User: What surface of the target, a bacterial integron gene cassette protein, does this nanobody cover?

Target: MKVKDRYWQAENSIRFANPEKATRPLLCEPKVSEDGVRIRLWLRNLAEGTGAGGAIVLLSRHEAAVLANAIDTRSNWIGEKTSDMPRIGVSVTETSTIIRFMECEGAGHIALPLADGERLASWLYDMADGCWRAHCGYVPEAAK

Starting nanobody: EVQLVESGGGLVQAGGSLRLSCVASGIDLSKSGIAWYRQPPGNERDWVATIRGYIILLADSVKGRFTVSRDNAKNTLYLQMNSLEPEDTATYYCWDNKNKIWGQGTLVTVSS

Model: It covers a helical surface formed by two stretches of the target, roughly His62 to Thr73 and Glu118 to Asp129, where acidic side chains lie among polar and hydrophobic ones. The binder meets it through CDR2, CDR3 and framework Trp47. Numbering is sequential along each chain, not an antibody scheme. Every structure and effect on binding here is a computed estimate, not a measurement.

User: What happens with the replacements I55V and L57D in the binder's CDR2?

Model: Predicted binding is greatly reduced. In the starting design, Ile55 rests against the target's Ala65 and Ala128, and Leu57 against its Val66 and Asn69. The candidate has no reliable pose. Burying a carboxylate beside a valine is plausibly costly, but the two replacements are not separated here.

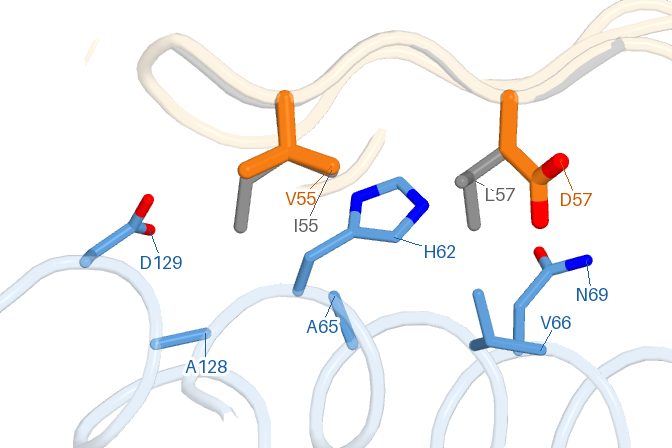
L57D and I55V are overlaid on the earlier pose near target Ala65, Val66, Asn69 and Ala128, with old side chains gray, new ones orange and target residues blue. Only one of the repeated predictions is pictured each time, with dashes for its possible hydrogen bonds; some don't hold up in repeat predictions, and the text doesn't count them.

User: And I55V with N97T in CDR3?

Model: This candidate ranks worse than the starting design, which remains the running best. The binder's Asn97 hydrogen-bonds to the target's Asp72, and a shorter threonine may not reach it. With the pose uncertain and Ile55 also trimmed, that is only a guess.

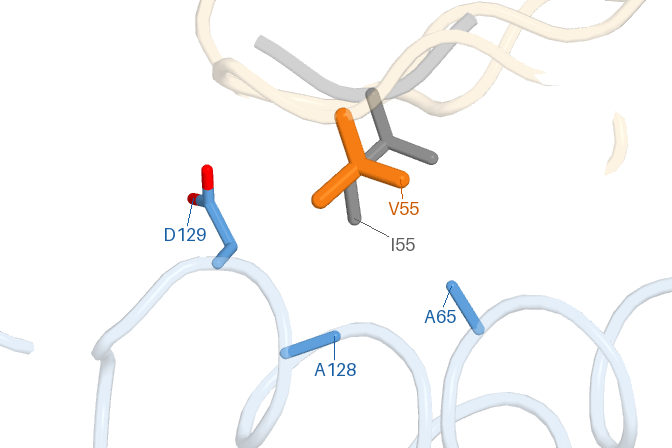
I55V is shown with target Ala65, Ala128 and Asp129.

User: What about Y54E and L57I, both in CDR2?

Model: Predicted binding is essentially unchanged, so neither is kept. The binder's Tyr54 only grazes the target's Asp129, and glutamate finds no lasting partner. Ile57 retains leucine's contacts with target Val66 and Asn69 and adds Ala65, while the salt bridge from binder Lys100 to target Glu118 disappears. Gains and losses may cancel.

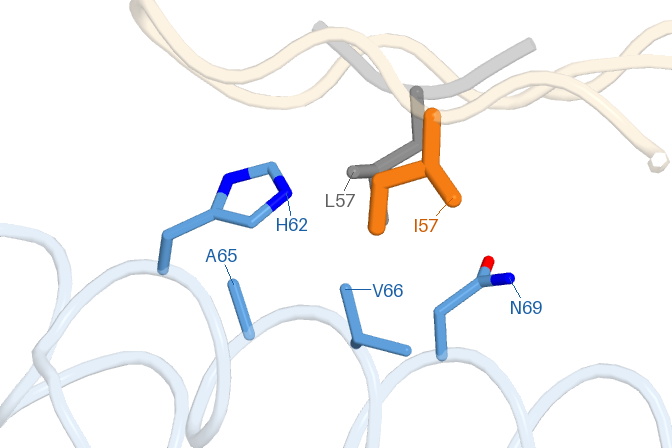
L57I is shown with target His62, Ala65, Val66 and Asn69.

User: How does Y54T fare?

Model: Predicted binding is improved, and this becomes the running best. Where tyrosine made only glancing contact, Thr54 hydrogen-bonds to the target's Asp129 through both backbone and side chain. The binder's Ile55 now leans on Asp129 too. A small hydroxyl-bearing residue seems to let the loop settle around the carboxylate.

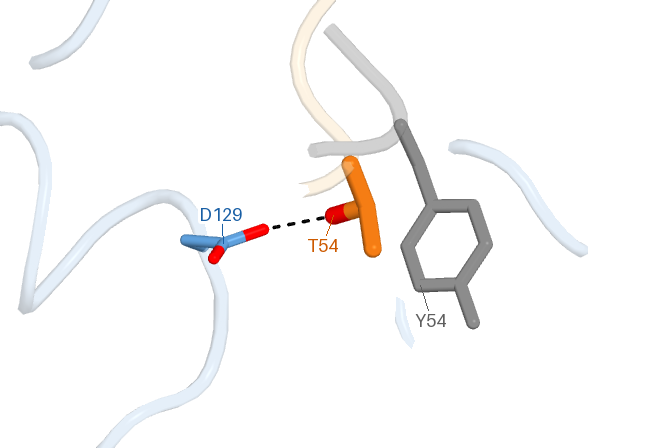
Y54T is shown with target Asp129.

User: With Thr54 in place, what do R52E and I55V do?

Model: The candidate scores far below the running best. Arg52, in CDR2, lies against the target's Tyr125 and hydrogen-bonds to Ser122, having paired with Asp126 in the starting design. No dependable pose emerges after the change. Glutamate reverses the charge next to an acidic helix, so repulsion is a likely contributor.

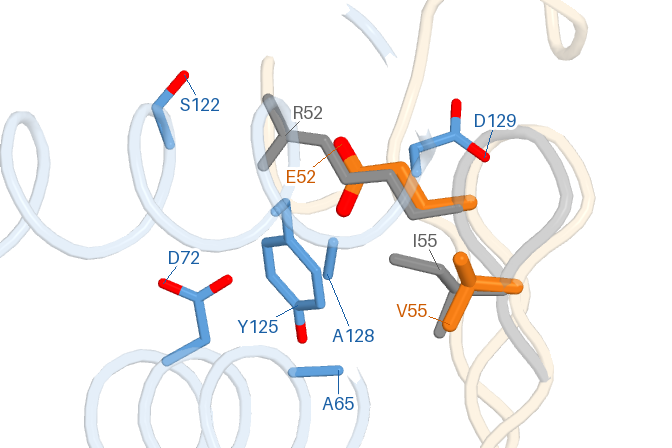
R52E and I55V are overlaid on the earlier pose near target Ser122, Tyr125, Ala128 and Asp129.

User: What does I55V do alone?

Model: It is predicted to be neutral, and Ile55 stays. Valine still touches the target's Ala128 but gives up Ala65 and Asp129, apparently at little cost. That points to R52E as the main problem in the previous candidate. It also casts suspicion on L57D and N97T, though those were made before Thr54 was present.

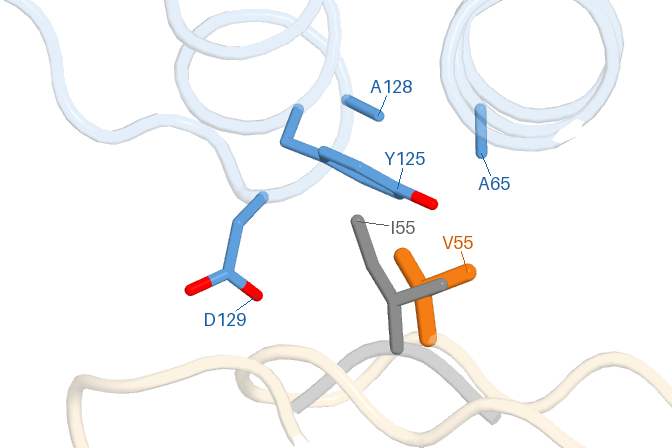
I55V is shown with target Ala65, Tyr125, Ala128 and Asp129.

User: How about T54D with N97T?

Model: The pair is predicted to be strongly deleterious, and the binder's placement becomes uncertain. Aspartate would set a negative charge against the target's Asp129, where Thr54 donates hydrogen bonds. Asn97 only brushes target Asp72 in the running best, so position 54 looks the likelier cause, but N97T may contribute.

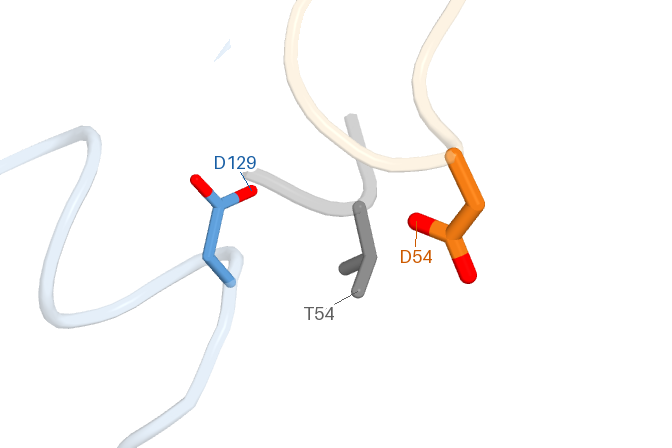
T54D is shown with target Asp129.

User: What comes of G53A, in the same loop?

Model: It ranks worse than the running best. Gly53 hardly meets the target's Asp129, whereas Ala53 presses against it and makes a backbone hydrogen bond, and binder Arg52 gains a salt bridge to it. However, Thr54 loses its hydrogen bonds to Asp129, and Ile55 its contact there. The loop seems to trade its grip for a less favorable one.

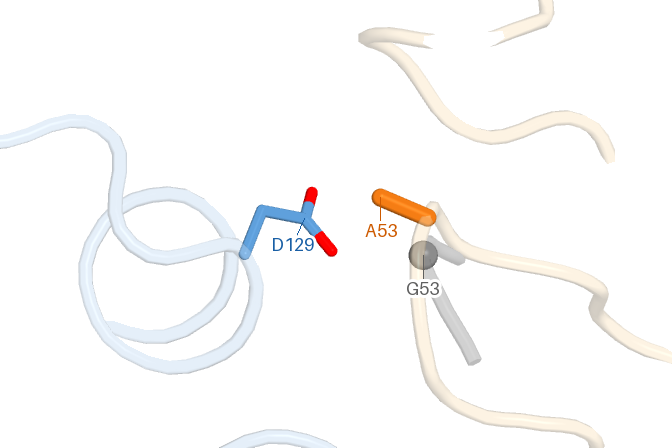
G53A is shown with target Asp129, with the old binder laid onto the new pose.

User: And G33R in CDR1 together with R52Y?

Model: This candidate scores above the running best and takes its place. Gly33 has no persistent contact, but Arg33 forms a salt bridge with the target's Asp72, lies against Tyr125 and takes over Arg52's hydrogen bond to Ser122. Tyr52 keeps the contact with Tyr125, touches Asp129 and hydrogen-bonds to Asp126, while binder Ile55 slips off target Ala65. The new side chains appear to complement each other, and neither can be credited alone.

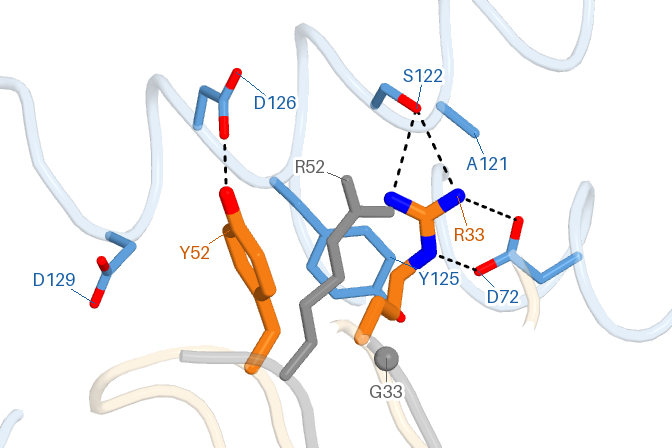
R52Y and G33R are shown with target Asp72, Ser122, Tyr125, Asp126 and Asp129.

User: Carrying Arg33, Tyr52 and Thr54, what does L57I do?

Model: Predicted binding is sharply reduced. Leu57 now touches the target's Ala65, Val66, Asn69 and Tyr125, bridging both helical stretches. Isoleucine, which branches closer to the backbone, keeps all but Tyr125. Leucine showed no Tyr125 contact in the starting design, which may explain why this replacement seemed tolerated alongside Y54E.

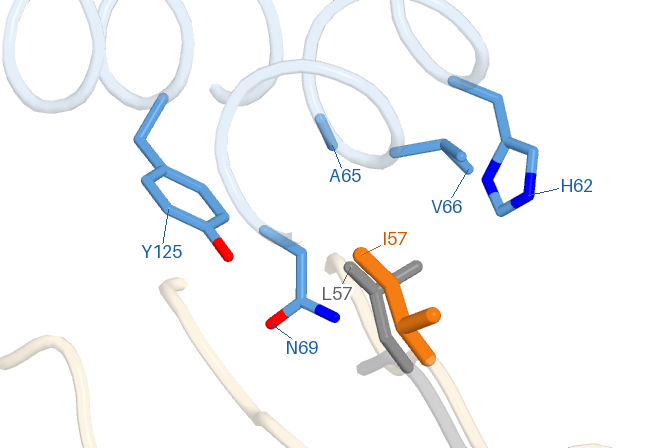
L57I is shown with target His62, Ala65, Val66, Asn69 and Tyr125.

User: What if I55Y accompanies L57I?

Model: That ranks far worse than the running best. Tyr55 keeps the contact with the target's Ala128, leaves Asp129, and reaches Arg61, lying against it and forming a hydrogen bond. Ile57 again misses Tyr125. Since L57I alone could account for the drop, tyrosine's own effect is unclear, but it offers no rescue.

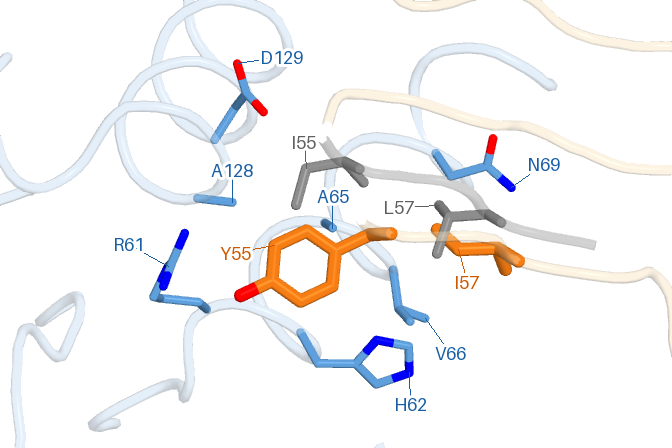
L57I and I55Y are shown with target Arg61, Ala65, Val66, Asn69, Ala128 and Asp129.

User: How does T50P in CDR2 do?

Model: It is predicted to be deleterious. The binder's Thr50 hydrogen-bonds to the target's Asn69, while proline merely touches it. Losing the hydroxyl probably matters, and proline may also strain the binder's strand.

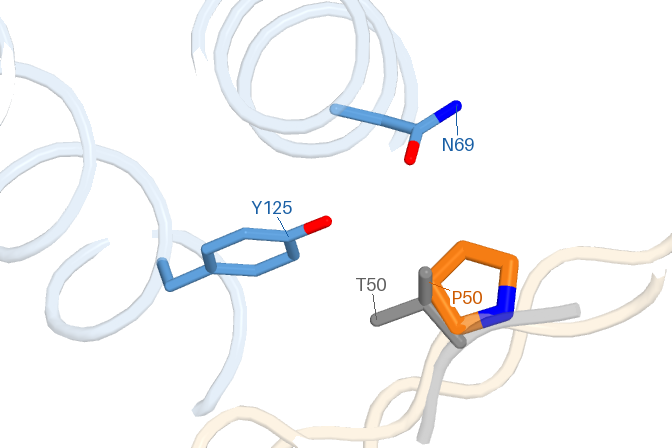
T50P is shown with target Asn69 and Tyr125.

User: What about T54V with L57I?

Model: The candidate scores well below the running best. Valine resembles threonine in shape but has no hydroxyl, so it holds the target's Asp129 only through the backbone. Ile57 loses both Val66 and Tyr125 on the target. L57I is already costly alone, leaving valine's share unknown.

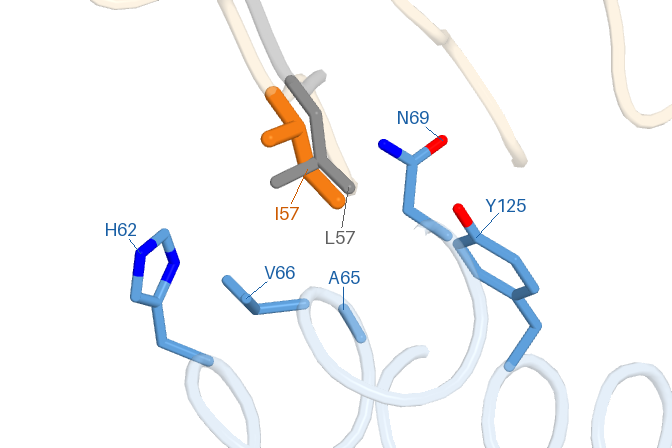
L57I is shown with target His62, Ala65, Val66, Asn69 and Tyr125.

User: And L57F with N97D?

Model: Predicted binding is heavily reduced, and there is no trustworthy pose to inspect. Phenylalanine may be too bulky for the space Leu57 fills between the helices, and Asp97 would bring like charge near the target's Asp72. Either or both could be responsible.

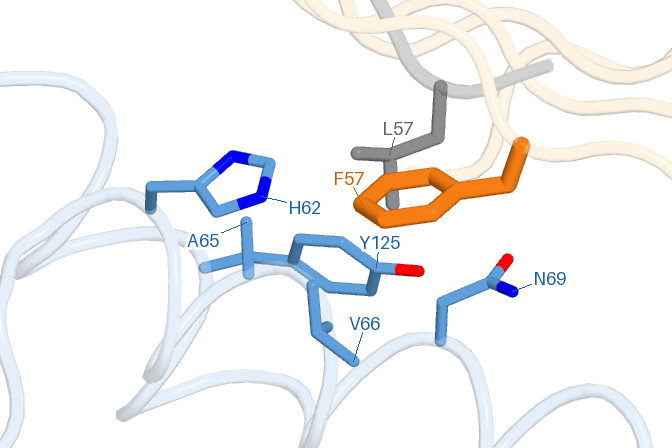
L57F is shown with target His62, Ala65, Val66, Asn69 and Tyr125.

User: What do T54V and K100F, the latter in CDR3, do together?

Model: They rank much worse, so the running best stands. Val54 again keeps only the backbone hydrogen bond to the target's Asp129, and binder Ile55 loses contact with that residue. Phe100 gives up lysine's salt bridge to target Glu118 and finds no stable substitute. Both remove polar partners from carboxylates, a plausible cost that cannot be divided between them.

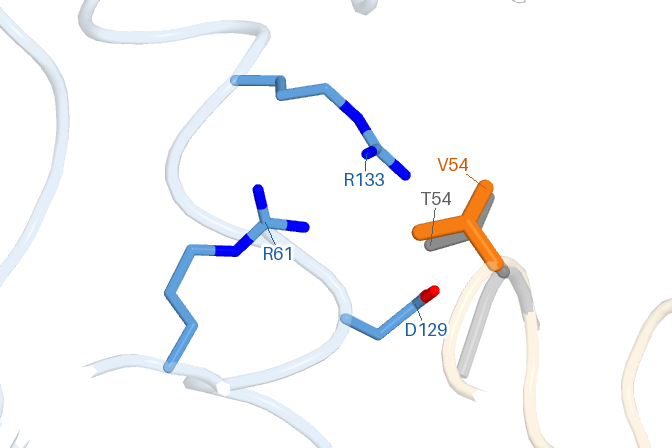
T54V is shown with target Arg61, Asp129 and Arg133.

User: How do G53R and N97H fare?

Model: They are predicted to be beneficial, and both are carried forward. Arg53 lies against the target's Asp129, which glycine scarcely reached, though no salt bridge appears. His97 turns asparagine's faint contact with target Asp72 into close packing and a hydrogen bond. Thr54 keeps its hold on Asp129, unlike with Ala53, so position 53 need not be glycine. Which replacement drives the gain is unresolved.

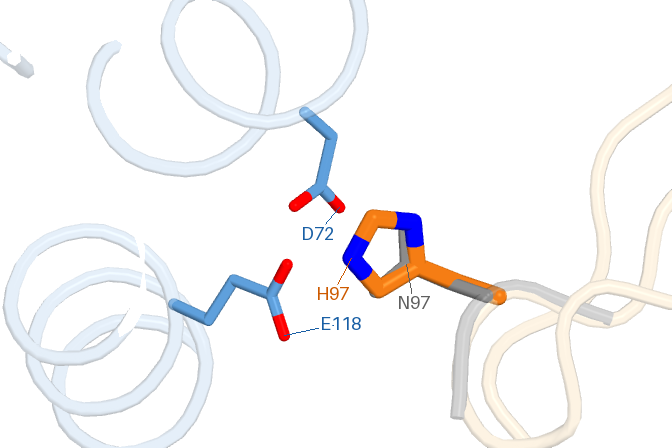
N97H is shown with target Asp72 and Glu118.

User: Which design is best overall?

Model: The one carrying G33R, R52Y, G53R, Y54T and N97H. It ranks far better than the starting design, and its interface is predicted with confidence.

Final nanobody: EVQLVESGGGLVQAGGSLRLSCVASGIDLSKSRIAWYRQPPGNERDWVATIYRTIILLADSVKGRFTVSRDNAKNTLYLQMNSLEPEDTATYYCWDHKNKIWGQGTLVTVSS

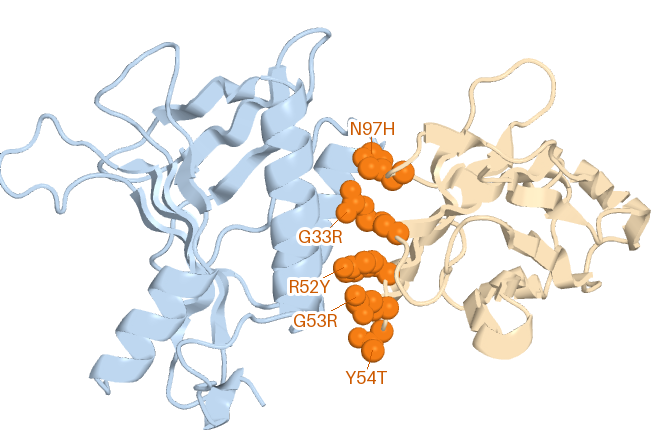
The final complex is shown with the target pale blue, the binder pale orange and side chains that differ from the start as orange spheres.

User: What does this target want from a binder?

Model: The predictions favor hydrogen-bond donors and positive charges facing its carboxylates. The binder's Thr54 holds target Asp129 with hydroxyl and backbone, with Arg53 alongside. Arg33 and His97 engage target Asp72, Tyr52 bonds to Asp126, and Lys100 pairs with Glu118. Of these, only Thr54 has its predicted benefit isolated.

They also favor closely fitted packing around the target's Tyr125, supplied by binder Arg33, Tyr52, Ile55 and especially Leu57, which spans across to Ala65, Val66 and Asn69. Position 55 suits an aliphatic side chain and appears to tolerate valine. Binder Thr50 offers a hydroxyl to target Asn69, while Trp47, never varied, covers Asn69 and Thr73.

The predictions argue against isoleucine at 57 once leucine reaches Tyr125, proline at 50 and alanine at 53. Less certainly, since the evidence comes from paired replacements, they disfavor phenylalanine at 57 or 100, threonine at 97, valine at 54, and new acidic side chains pointing into this already acidic surface.